Side-chain changes in a minibinder against a putative Rho GTPase-activating protein

Target, putative Rho GTPase-activating protein C1565.02c of Schizosaccharomyces pombe: GPEFEHDLERLCFIGGYDNDNDKVIVVVTKNLELFKKYDDINLIKEAYNHVHKLIQKDERYTAVFFAHDSTVFSYLGLSLKAYYGMDYYLHKNVKAVYVIHTDWMSKVAIRTLLSIASPKFTRKFRYLNSISDLNKYIPLSHLKLPPIVYEFDRNVEPA

Starting binder, 82 residues: DDDDDDDDDDDDDDDGRRRRKRILASTAANLIKPIKYALKQIKKLKKKNSEKARKEIRKLRAFVKFMIILLRLVLKLLRDLN

Predicted structure:
């Protein structure tokens, strides 16, 4: 229903465009928690149906994952299904994948999944500590990000 | 660097299959150390009696469970290539 579609948009959305005018897809992994209230759903199938509306088969794009307080291994079965359910064009056409605020355990988990899938895909991953580090690759002025991701940055380390 | 640039890893010839076996075997071997490290950290943290330690233990246990499932998947893929 409408609440479910709204929650999908909170999870994964077009955040803006990079310097080449290619789409930047943003995933806020904390928002996976919103789906605990739904019964009898195939979240991975629904998420990819949502992504297929965002990214066309011939489009290059960048993916940005905000992983603060959320880890890939906390959603164990979902993470495996997401990785193996990814259509080839999404894998091929991604320019880079930025993972912001990830921990050592999540890095190991992601690197393991990537070594199973494709060594070339592995080199597309970049792990960043802050939103300001992202600005080196994608101007933040080109992005509309929800407040929660900026709250993550404020709480990373007291100045 | 032809527009598509992609040499897929889904190659079914003998060279591609041998390369995939090598990568999967290395992946399996590389999972042992992180799992052992996480288990050692859990043992250390159990001696502490704080909410912070309990939160970290839950995180480490979820990680170990995830890594074991990935290890089983890798081993299954290796068997399927044989």
């Amino acid at each position: 229903g409408p609440e479910f579609e709204h929650d999908l948009e909170r999870l994964c959305f077009i955040g803006g465009y990079d310097n080449d005018n290619d789409k930047v897809i943003v995933v806020v992994t904390k928002n996976l928690e919103l789906f605990k209230k739904y019964d009898d759903i195939n979240l991975i199938k629904e998420a990819y149906n949502h992504v297929h509306k965002l990214i066309q088969k011939d489009e290059r794009y960048t993916a940005v994952f905000f992983a603060h307080d959320s880890t890939v291994f906390s959603y164990l079965g979902l993470s495996l299904k997401a990785y193996y359910g990814m259509d080839y064009y999404l894998h091929k056409n991604v320019k880079a994948v930025y993972v912001i605020h990830t921990d050592w355990m999540s890095k190991v988990a992601i690197r393991t999944l990537l070594s199973i899938a494709s060594p070339k895909f592995t080199r597309k991953f970049r792990y960043l500590n802050s939103i300001s580090d992202l600005n080196k690759y994608i101007p933040l002025s080109h992005l509309k990000l929800p407040p929660i991701v900026y709250e993550f940055d404020r709480n990373v380390e007291p100045a | 660097d032809d527009d598509d640039d992609d040499d897929d890893d889904d190659d079914d010839d003998d060279d591609g299959r041998r390369r995939r076996k090598r990568i999967l075997a290395s992946t399996a071997a590389n999972l042992i150390k992180p799992i052992k490290y996480a288990l050692k950290q859990i043992k250390k943290l159990k001696k502490k009696n704080s909410e912070k330690a309990r939160k970290e233990i839950r995180k480490l246990r979820a990680f170990v469970k995830f890594m074991i499932i990935l290890l089983r998947l890798v081993l299954k893929l290796l068997r399927d290539l044989n």

The site is a mostly helical, hydrophobic surface that includes target Phe73, Leu76, Trp104, Met105, Val108, Thr112 and Ile116, with Lys92 and Lys120 at its edge. The binder presents two helices and an aspartate-rich N-terminal loop. All structures and outcomes here are computed, and none is measured.

Each round alters the template, the best design so far. Changed residues are always the binder's, and the partners they touch are the target's.

1. D8L+L31A+A62F+L77M. Loop residue Asp8 has no stable partner, and Leu31 in helix 1 rests on target Thr112. In helix 2, Ala62 meets Phe73 and Leu77 grazes Tyr84 and Ile116. The mutant is predicted to bind about as the template does, and is not kept. Leu8 reaches target Tyr88, Phe62 stays on Phe73 and Met77 settles on Ile116, while Ala31 loses Thr112. Hydrophobic gains and losses may cancel.

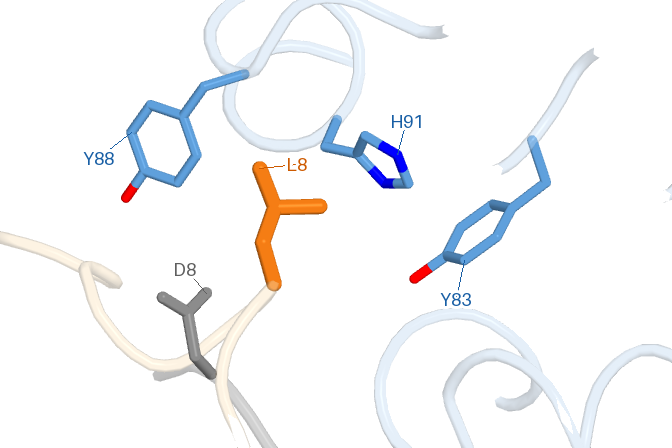
D8L near target Tyr83, Tyr88 and His91, with the old side chain gray, the new one orange and target residues blue. These views use one predicted model apiece and draw its polar contacts as dashes; the text goes by what most predictions agree on, which may be fewer bonds.

2. D4E+D6K+D7E+F66M. In the loop, Asp4 touches target Lys92, Asp6 brushes the same area and Asp7 forms a salt bridge with Lys120. Phe66 in helix 2 spans Phe73, Leu76, Ser79, Ala109 and Leu113. In this variant the modelled interaction is preserved, and the template stands. The new loop residues find no lasting partners and Met66 retains only Leu76, suggesting that the large ring is dispensable.

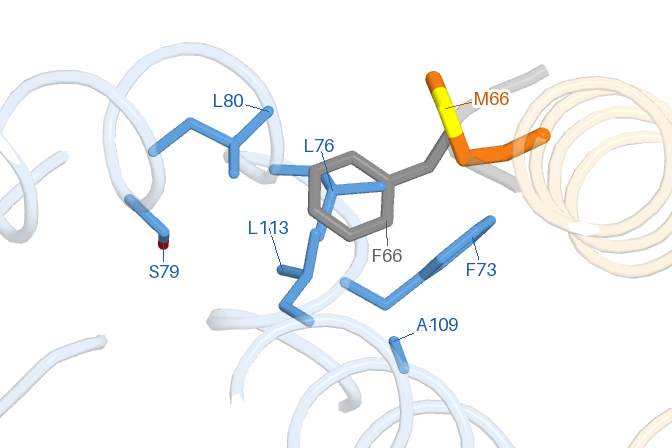
F66M beside target Phe73, Leu76, Ser79, Ala109 and Leu113.

3. Y37R+A62E+F66V+L77K. Tyr37 in helix 1 lies on target Trp104, Ala62 on Phe73 and Phe66 on the patch around Leu76, while Leu77 skims Tyr84 and Ile116. If these changes were made, predicted binding would improve, and the variant becomes the template. The binder shifts: Arg37 keeps Trp104, Glu62 adds a hydrogen bond to Ser74, Lys77 leans on Ile116 and Val66 makes only glancing contact. Long charged side chains may suit the rim, packing with their stems while their tips stay solvated, but no single change can be credited.

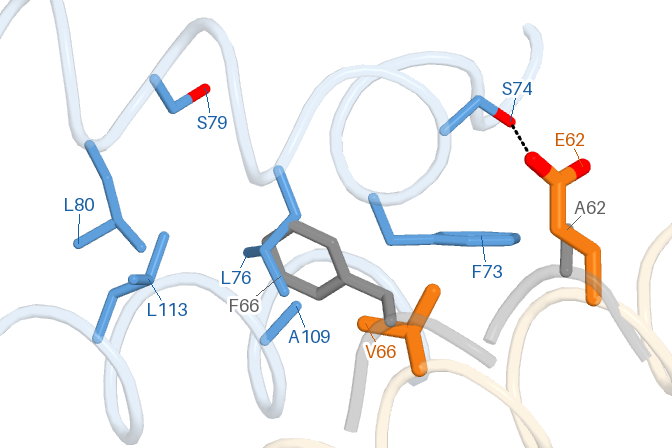
F66V and A62E with target Phe73, Ser74, Leu76 and their neighbours.

4. L31T+R37L+V66I+L70Y. Leu31 touches target Thr112, Arg37 touches Trp104 and Val66 grazes Phe73 and Leu76. Leu70 in helix 2 sits against Leu76 and Thr112. The variant loses predicted affinity and is set aside. Thr31 hydrogen-bonds to Thr112, Ile66 packs more extensively, and Tyr70 bonds to the Leu76 backbone and reaches Leu80, Ala109 and Leu113. However, the binder moves, and Leu37 loses Trp104. The added bulk may displace helix 2, although the contacts do not clearly explain the decline.

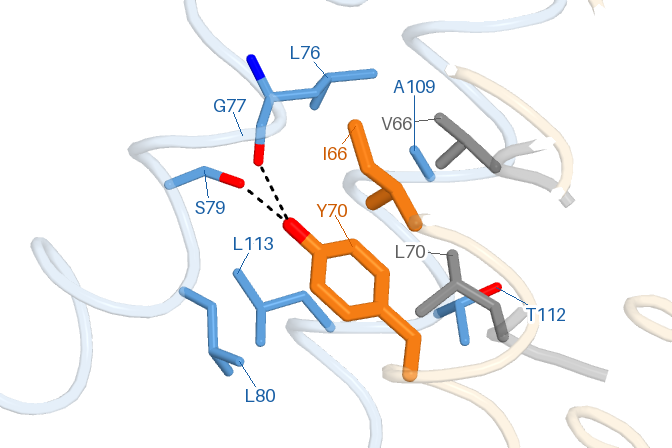
L70Y and V66I among target Leu76, Gly77, Leu80, Ala109, Thr112 and Leu113.

5. I23T+L31F+R37I+F63Y. Along helix 1, Ile23 meets target Pro119, Leu31 meets Thr112 and Arg37 meets Trp104. Phe63 in helix 2 nestles among Phe73, Trp104, Met105 and Val108. With these changes in place, the binder is expected to bind far more loosely, and the template is retained. No reliable complex emerges. Burying a tyrosine hydroxyl in that nonpolar pocket is one plausible cost, alongside the reshaping of helix 1.

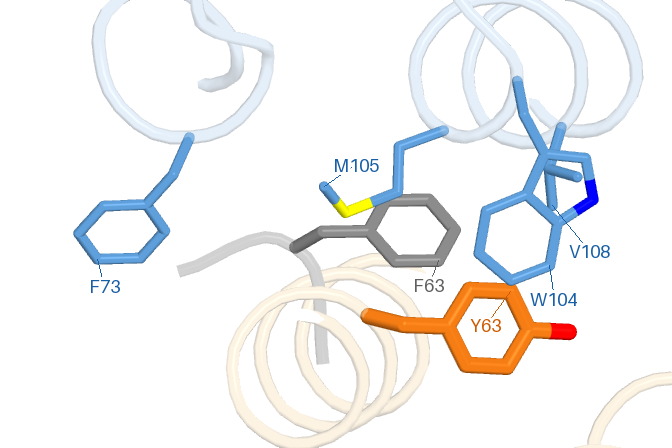
F63Y with target Phe73, Trp104, Met105 and Val108.

6. A38G+K59A+E62D+M67L. Ala38 in helix 1 is at the fringe of target Trp104. In helix 2, Lys59 lies across Phe73 and Met105, Glu62 touches Phe73 and bonds to Ser74, and Met67 covers Ala109. The mutant is predicted to bind much less avidly than the template and is dropped. Its placement is uncertain. Shorter side chains at 59 and 62 may uncover Phe73, and glycine tends to destabilize helices.

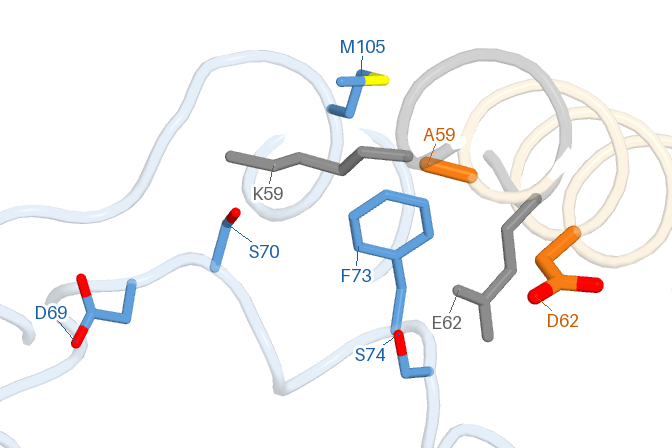
K59A and E62D near target Phe73, Ser74 and Met105.

7. F63I+V66M+M67G+L70R. All lie in helix 2: Phe63 in the pocket by target Met105, Val66 at the edge of Phe73 and Leu76, Met67 on Ala109, and Leu70 on Leu76 and Thr112. In this variant the computed interaction is greatly weakened, so the template stays. The binder cannot be placed with confidence. Losing the ring and the methionine side chain probably hollows the interface, while arginine brings charge onto a largely nonpolar surface.

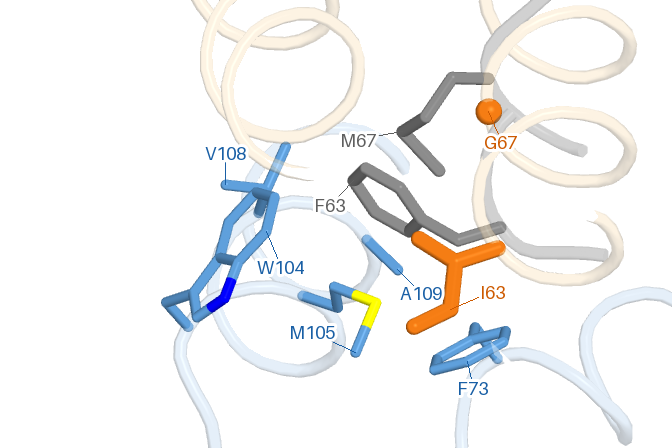
F63I and M67G with target Phe73, Trp104, Met105, Val108 and Ala109.

8. L31F+K59L+E62Q+L73N. Leu31 contacts target Thr112, Lys59 contacts Phe73 and Met105, and Glu62 contacts Phe73 and Ser74. Binder Leu73 in helix 2 rests on Ile116. If these changes were made, predicted binding would be severely compromised, and they are not kept. No dependable binding mode remains to show why. Phenylalanine at 31, shared with round 5, may be too bulky, and branched leucine may not replace the long lysine stem.

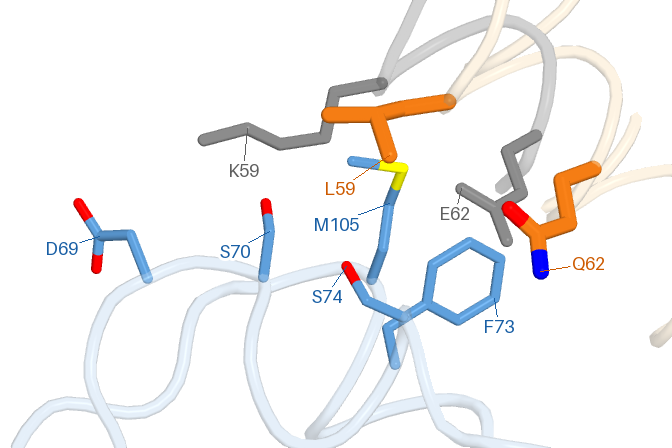
K59L and E62Q near target Phe73, Ser74 and Met105.

9. L31E+A38G+F63Y+V74E. Leu31 touches target Thr112, Ala38 skims Trp104, Phe63 fills the neighbouring pocket and Val74 in helix 2 touches Ile116. The variant loses much of its predicted affinity and is discarded. The model settles on no trustworthy arrangement. Glutamates at formerly hydrophobic contacts are probably costly to desolvate, and Gly38 and Tyr63 repeat earlier possible liabilities.

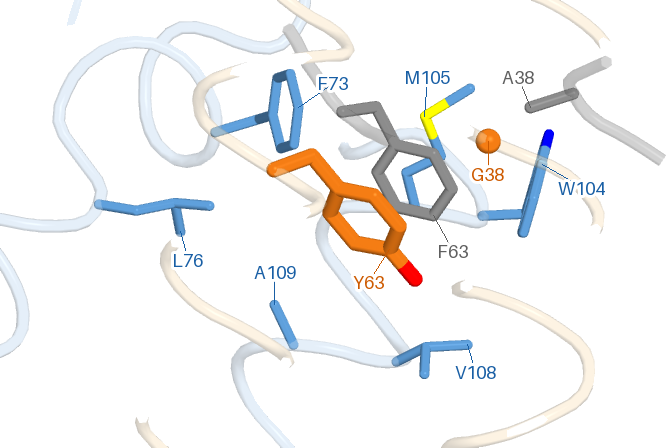
F63Y and A38G with target Phe73, Trp104, Met105 and Val108.

10. P34N+A38S+F63H+L70E. Pro34 in helix 1 sits on target Val108, with Ala38 near Trp104. Phe63 also touches both, and Leu70 meets Leu76 and Thr112. Once these changes are made, the binder is expected to bind far more loosely, and the template holds. The complex is poorly defined. Every replacement is more polar, which likely suits this greasy surface badly even though histidine keeps a ring.

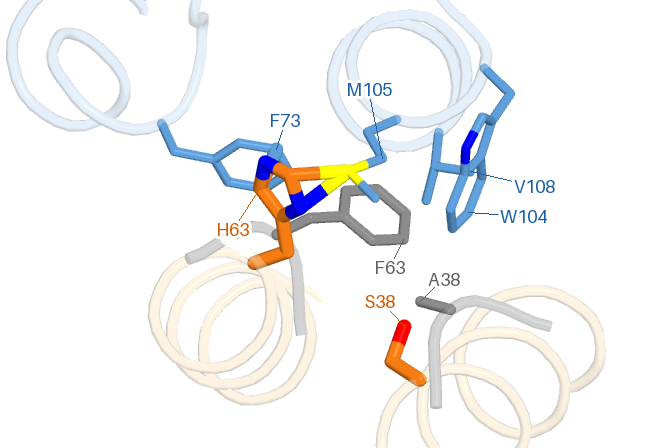
F63H and A38S with target Phe73, Trp104, Met105 and Val108.

11. T27Q+P34V+K59Q+L70N. Thr27 in helix 1 touches target Thr112, Pro34 touches Val108, Lys59 spans Phe73 and Met105, and Leu70 spans Leu76 and Thr112. The mutant is predicted to bind much less avidly and is not carried forward. No credible docking results. Phe63 is intact, so it alone is apparently insufficient. A polar amide in place of Leu70 is one likely cost.

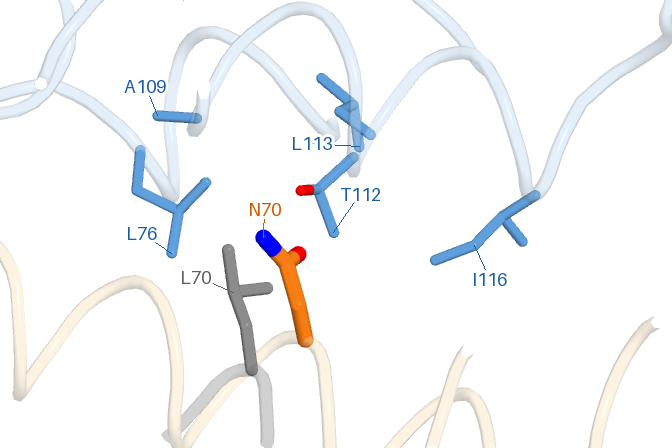
L70N among target Leu76, Ala109, Thr112, Leu113 and Ile116.

12. Q41M+L60R+F63I+V66L. Gln41 in helix 1 grazes target Trp104. In helix 2, Leu60 and Phe63 both press on Met105, and Val66 brushes Phe73 and Leu76. In this variant the modelled interaction is sharply weakened, leaving the template in place. The binder's position is unresolved. Isoleucine is hydrophobic but may not fill the space of a flat ring, and Arg60 puts charge beside Met105.

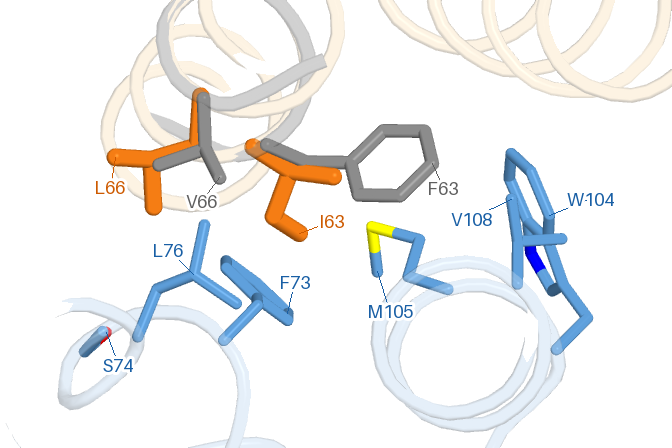
F63I and V66L with target Phe73, Leu76, Trp104, Met105 and Val108.

13. E62K+L70E+L73I+V74T. Glu62 engages target Phe73 and Ser74, Leu70 engages Leu76 and Thr112, and binder Leu73 and Val74 share Ile116. If these changes were made, predicted binding would be badly compromised, so the template continues. No well-defined complex forms. As in round 10, a carboxylate at 70 probably opposes burial, and Thr74 adds further polarity near Ile116.

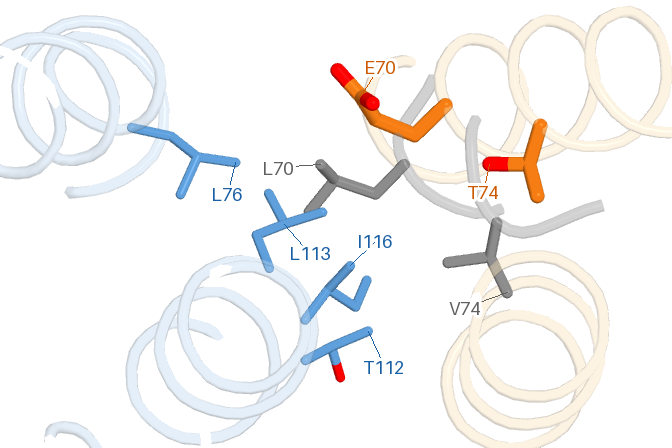
L70E and V74T near target Leu76, Thr112, Leu113 and Ile116.

14. D9Y+D13T+R20L+L24Q. Asp9 and Asp13 lie in the loop, and Arg20 and Leu24 early in helix 1. None has a persistent partner in the template. The variant gains predicted affinity and becomes the template. Tyr9 lies against target Pro119 and Lys120, Leu20 grazes Pro119 and Gln24 hydrogen-bonds to the Ser115 backbone, while Thr13 stays free. Binder Asp5 gains a salt bridge to Lys120, and Asp7 bonds to Tyr88 and Lys120, although binder Leu73 and Lys77 lose their packing on Ile116. The changes may together anchor the loop while sparing the hydrophobic centre.

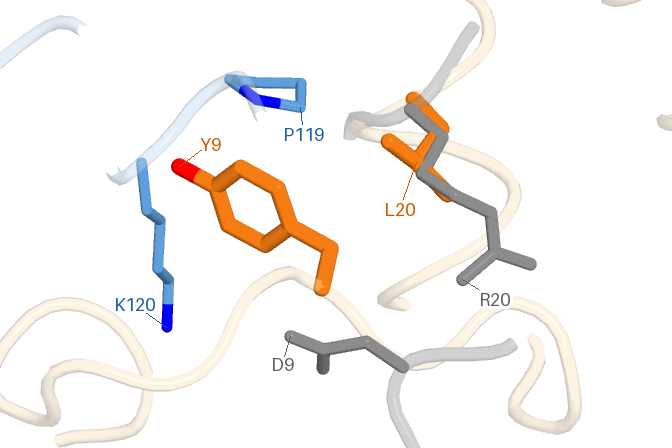
D9Y and R20L beside target Pro119 and Lys120.

15. Y9K+R37Y+E62Q+L73R. Tyr9 covers target Pro119 and Lys120, Arg37 touches Trp104, Glu62 now touches only Phe73, and Leu73 skims Ile116. With these changes, the binder is expected to bind more loosely, and the template remains. Tyr37 and Gln62 keep the same partners and Arg73 reaches Tyr84, but Lys9 finds none, and binder Asp7 and Asp8 lose hydrogen bonds to the target. Replacing the ring with a positive charge near Lys120 may unseat the loop.

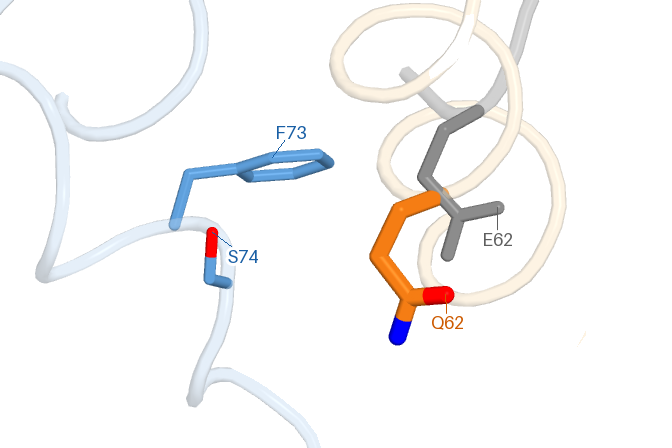
E62Q beside target Phe73 and Ser74.

16. D6S+L31A+E62T+V66R. Asp6 rests on target Lys92, Leu31 on Thr112, Glu62 on Phe73 and Val66 on Leu76. The mutant is predicted to bind less avidly than the template and is not adopted. Thr62 and Arg66 keep their partners, but Ser6 only brushes His91, Lys92 and Lys124, and Ala31 loses Thr112. Binder Asp5 gives up its salt bridge, and Lys59 leaves Thr71 and Met105. Because L31A is tolerated in round 1, reduced loop acidity or a charge beside Leu76 seems the likelier cause.

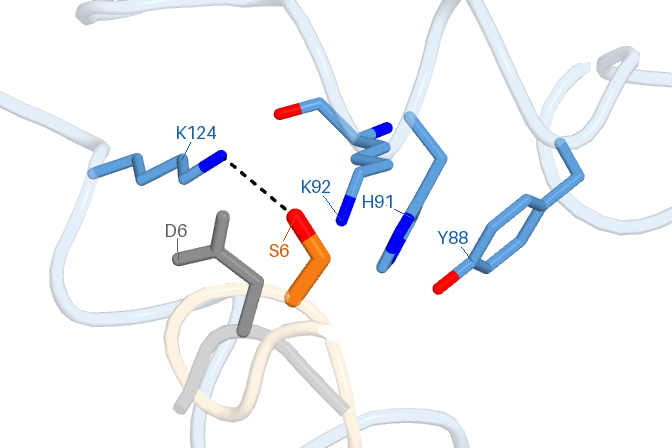
D6S near target Tyr88, His91, Lys92 and Lys124.

The best design is that of round 14, which combines Y37R+A62E+F66V+L77K with D9Y+D13T+R20L+L24Q. It is predicted to bind far better than the starting binder, with a confidently modelled interface.

Final binder: DDDDDDDDYDDDTDDGRRRLKRIQASTAANLIKPIKRALKQIKKLKKKNSEKARKEIRKLREFVKVMIILLRLVLKKLRDLN

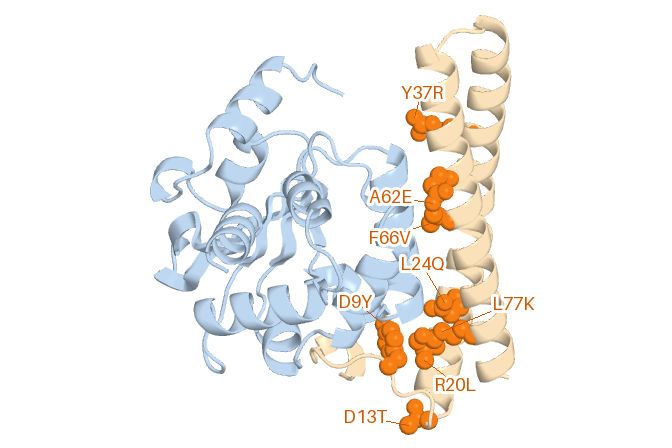
The final complex, with the target pale blue, the binder pale orange and side chains that differ from the start as orange spheres.

The predictions favor a hydrophobic centre on helix 2, although grouped changes leave each position's role an inference. Binder Phe63 fills the pocket of target Phe73, Trp104, Met105 and Val108, and Leu70 covers Leu76, Thr112, Leu113 and Ile116. Every variant replacing either fares worse. Binder Pro34, Leu60, Met67 and Val74 supply nonpolar support, while a small valine suffices at 66.

At the rim, the predictions favor long polar side chains: binder Arg37 on target Trp104, Lys59 and Glu62 on Phe73, and Gln24 and Lys77 bonding to the backbone of Ser115 and Ile116. They also favor an acidic loop facing target Lys92 and Lys120, with a tyrosine at binder position 9 against Pro119. They disfavor charged or polar groups in the centre, glycine in the contact helices, and added bulk that gains contacts but shifts the binder.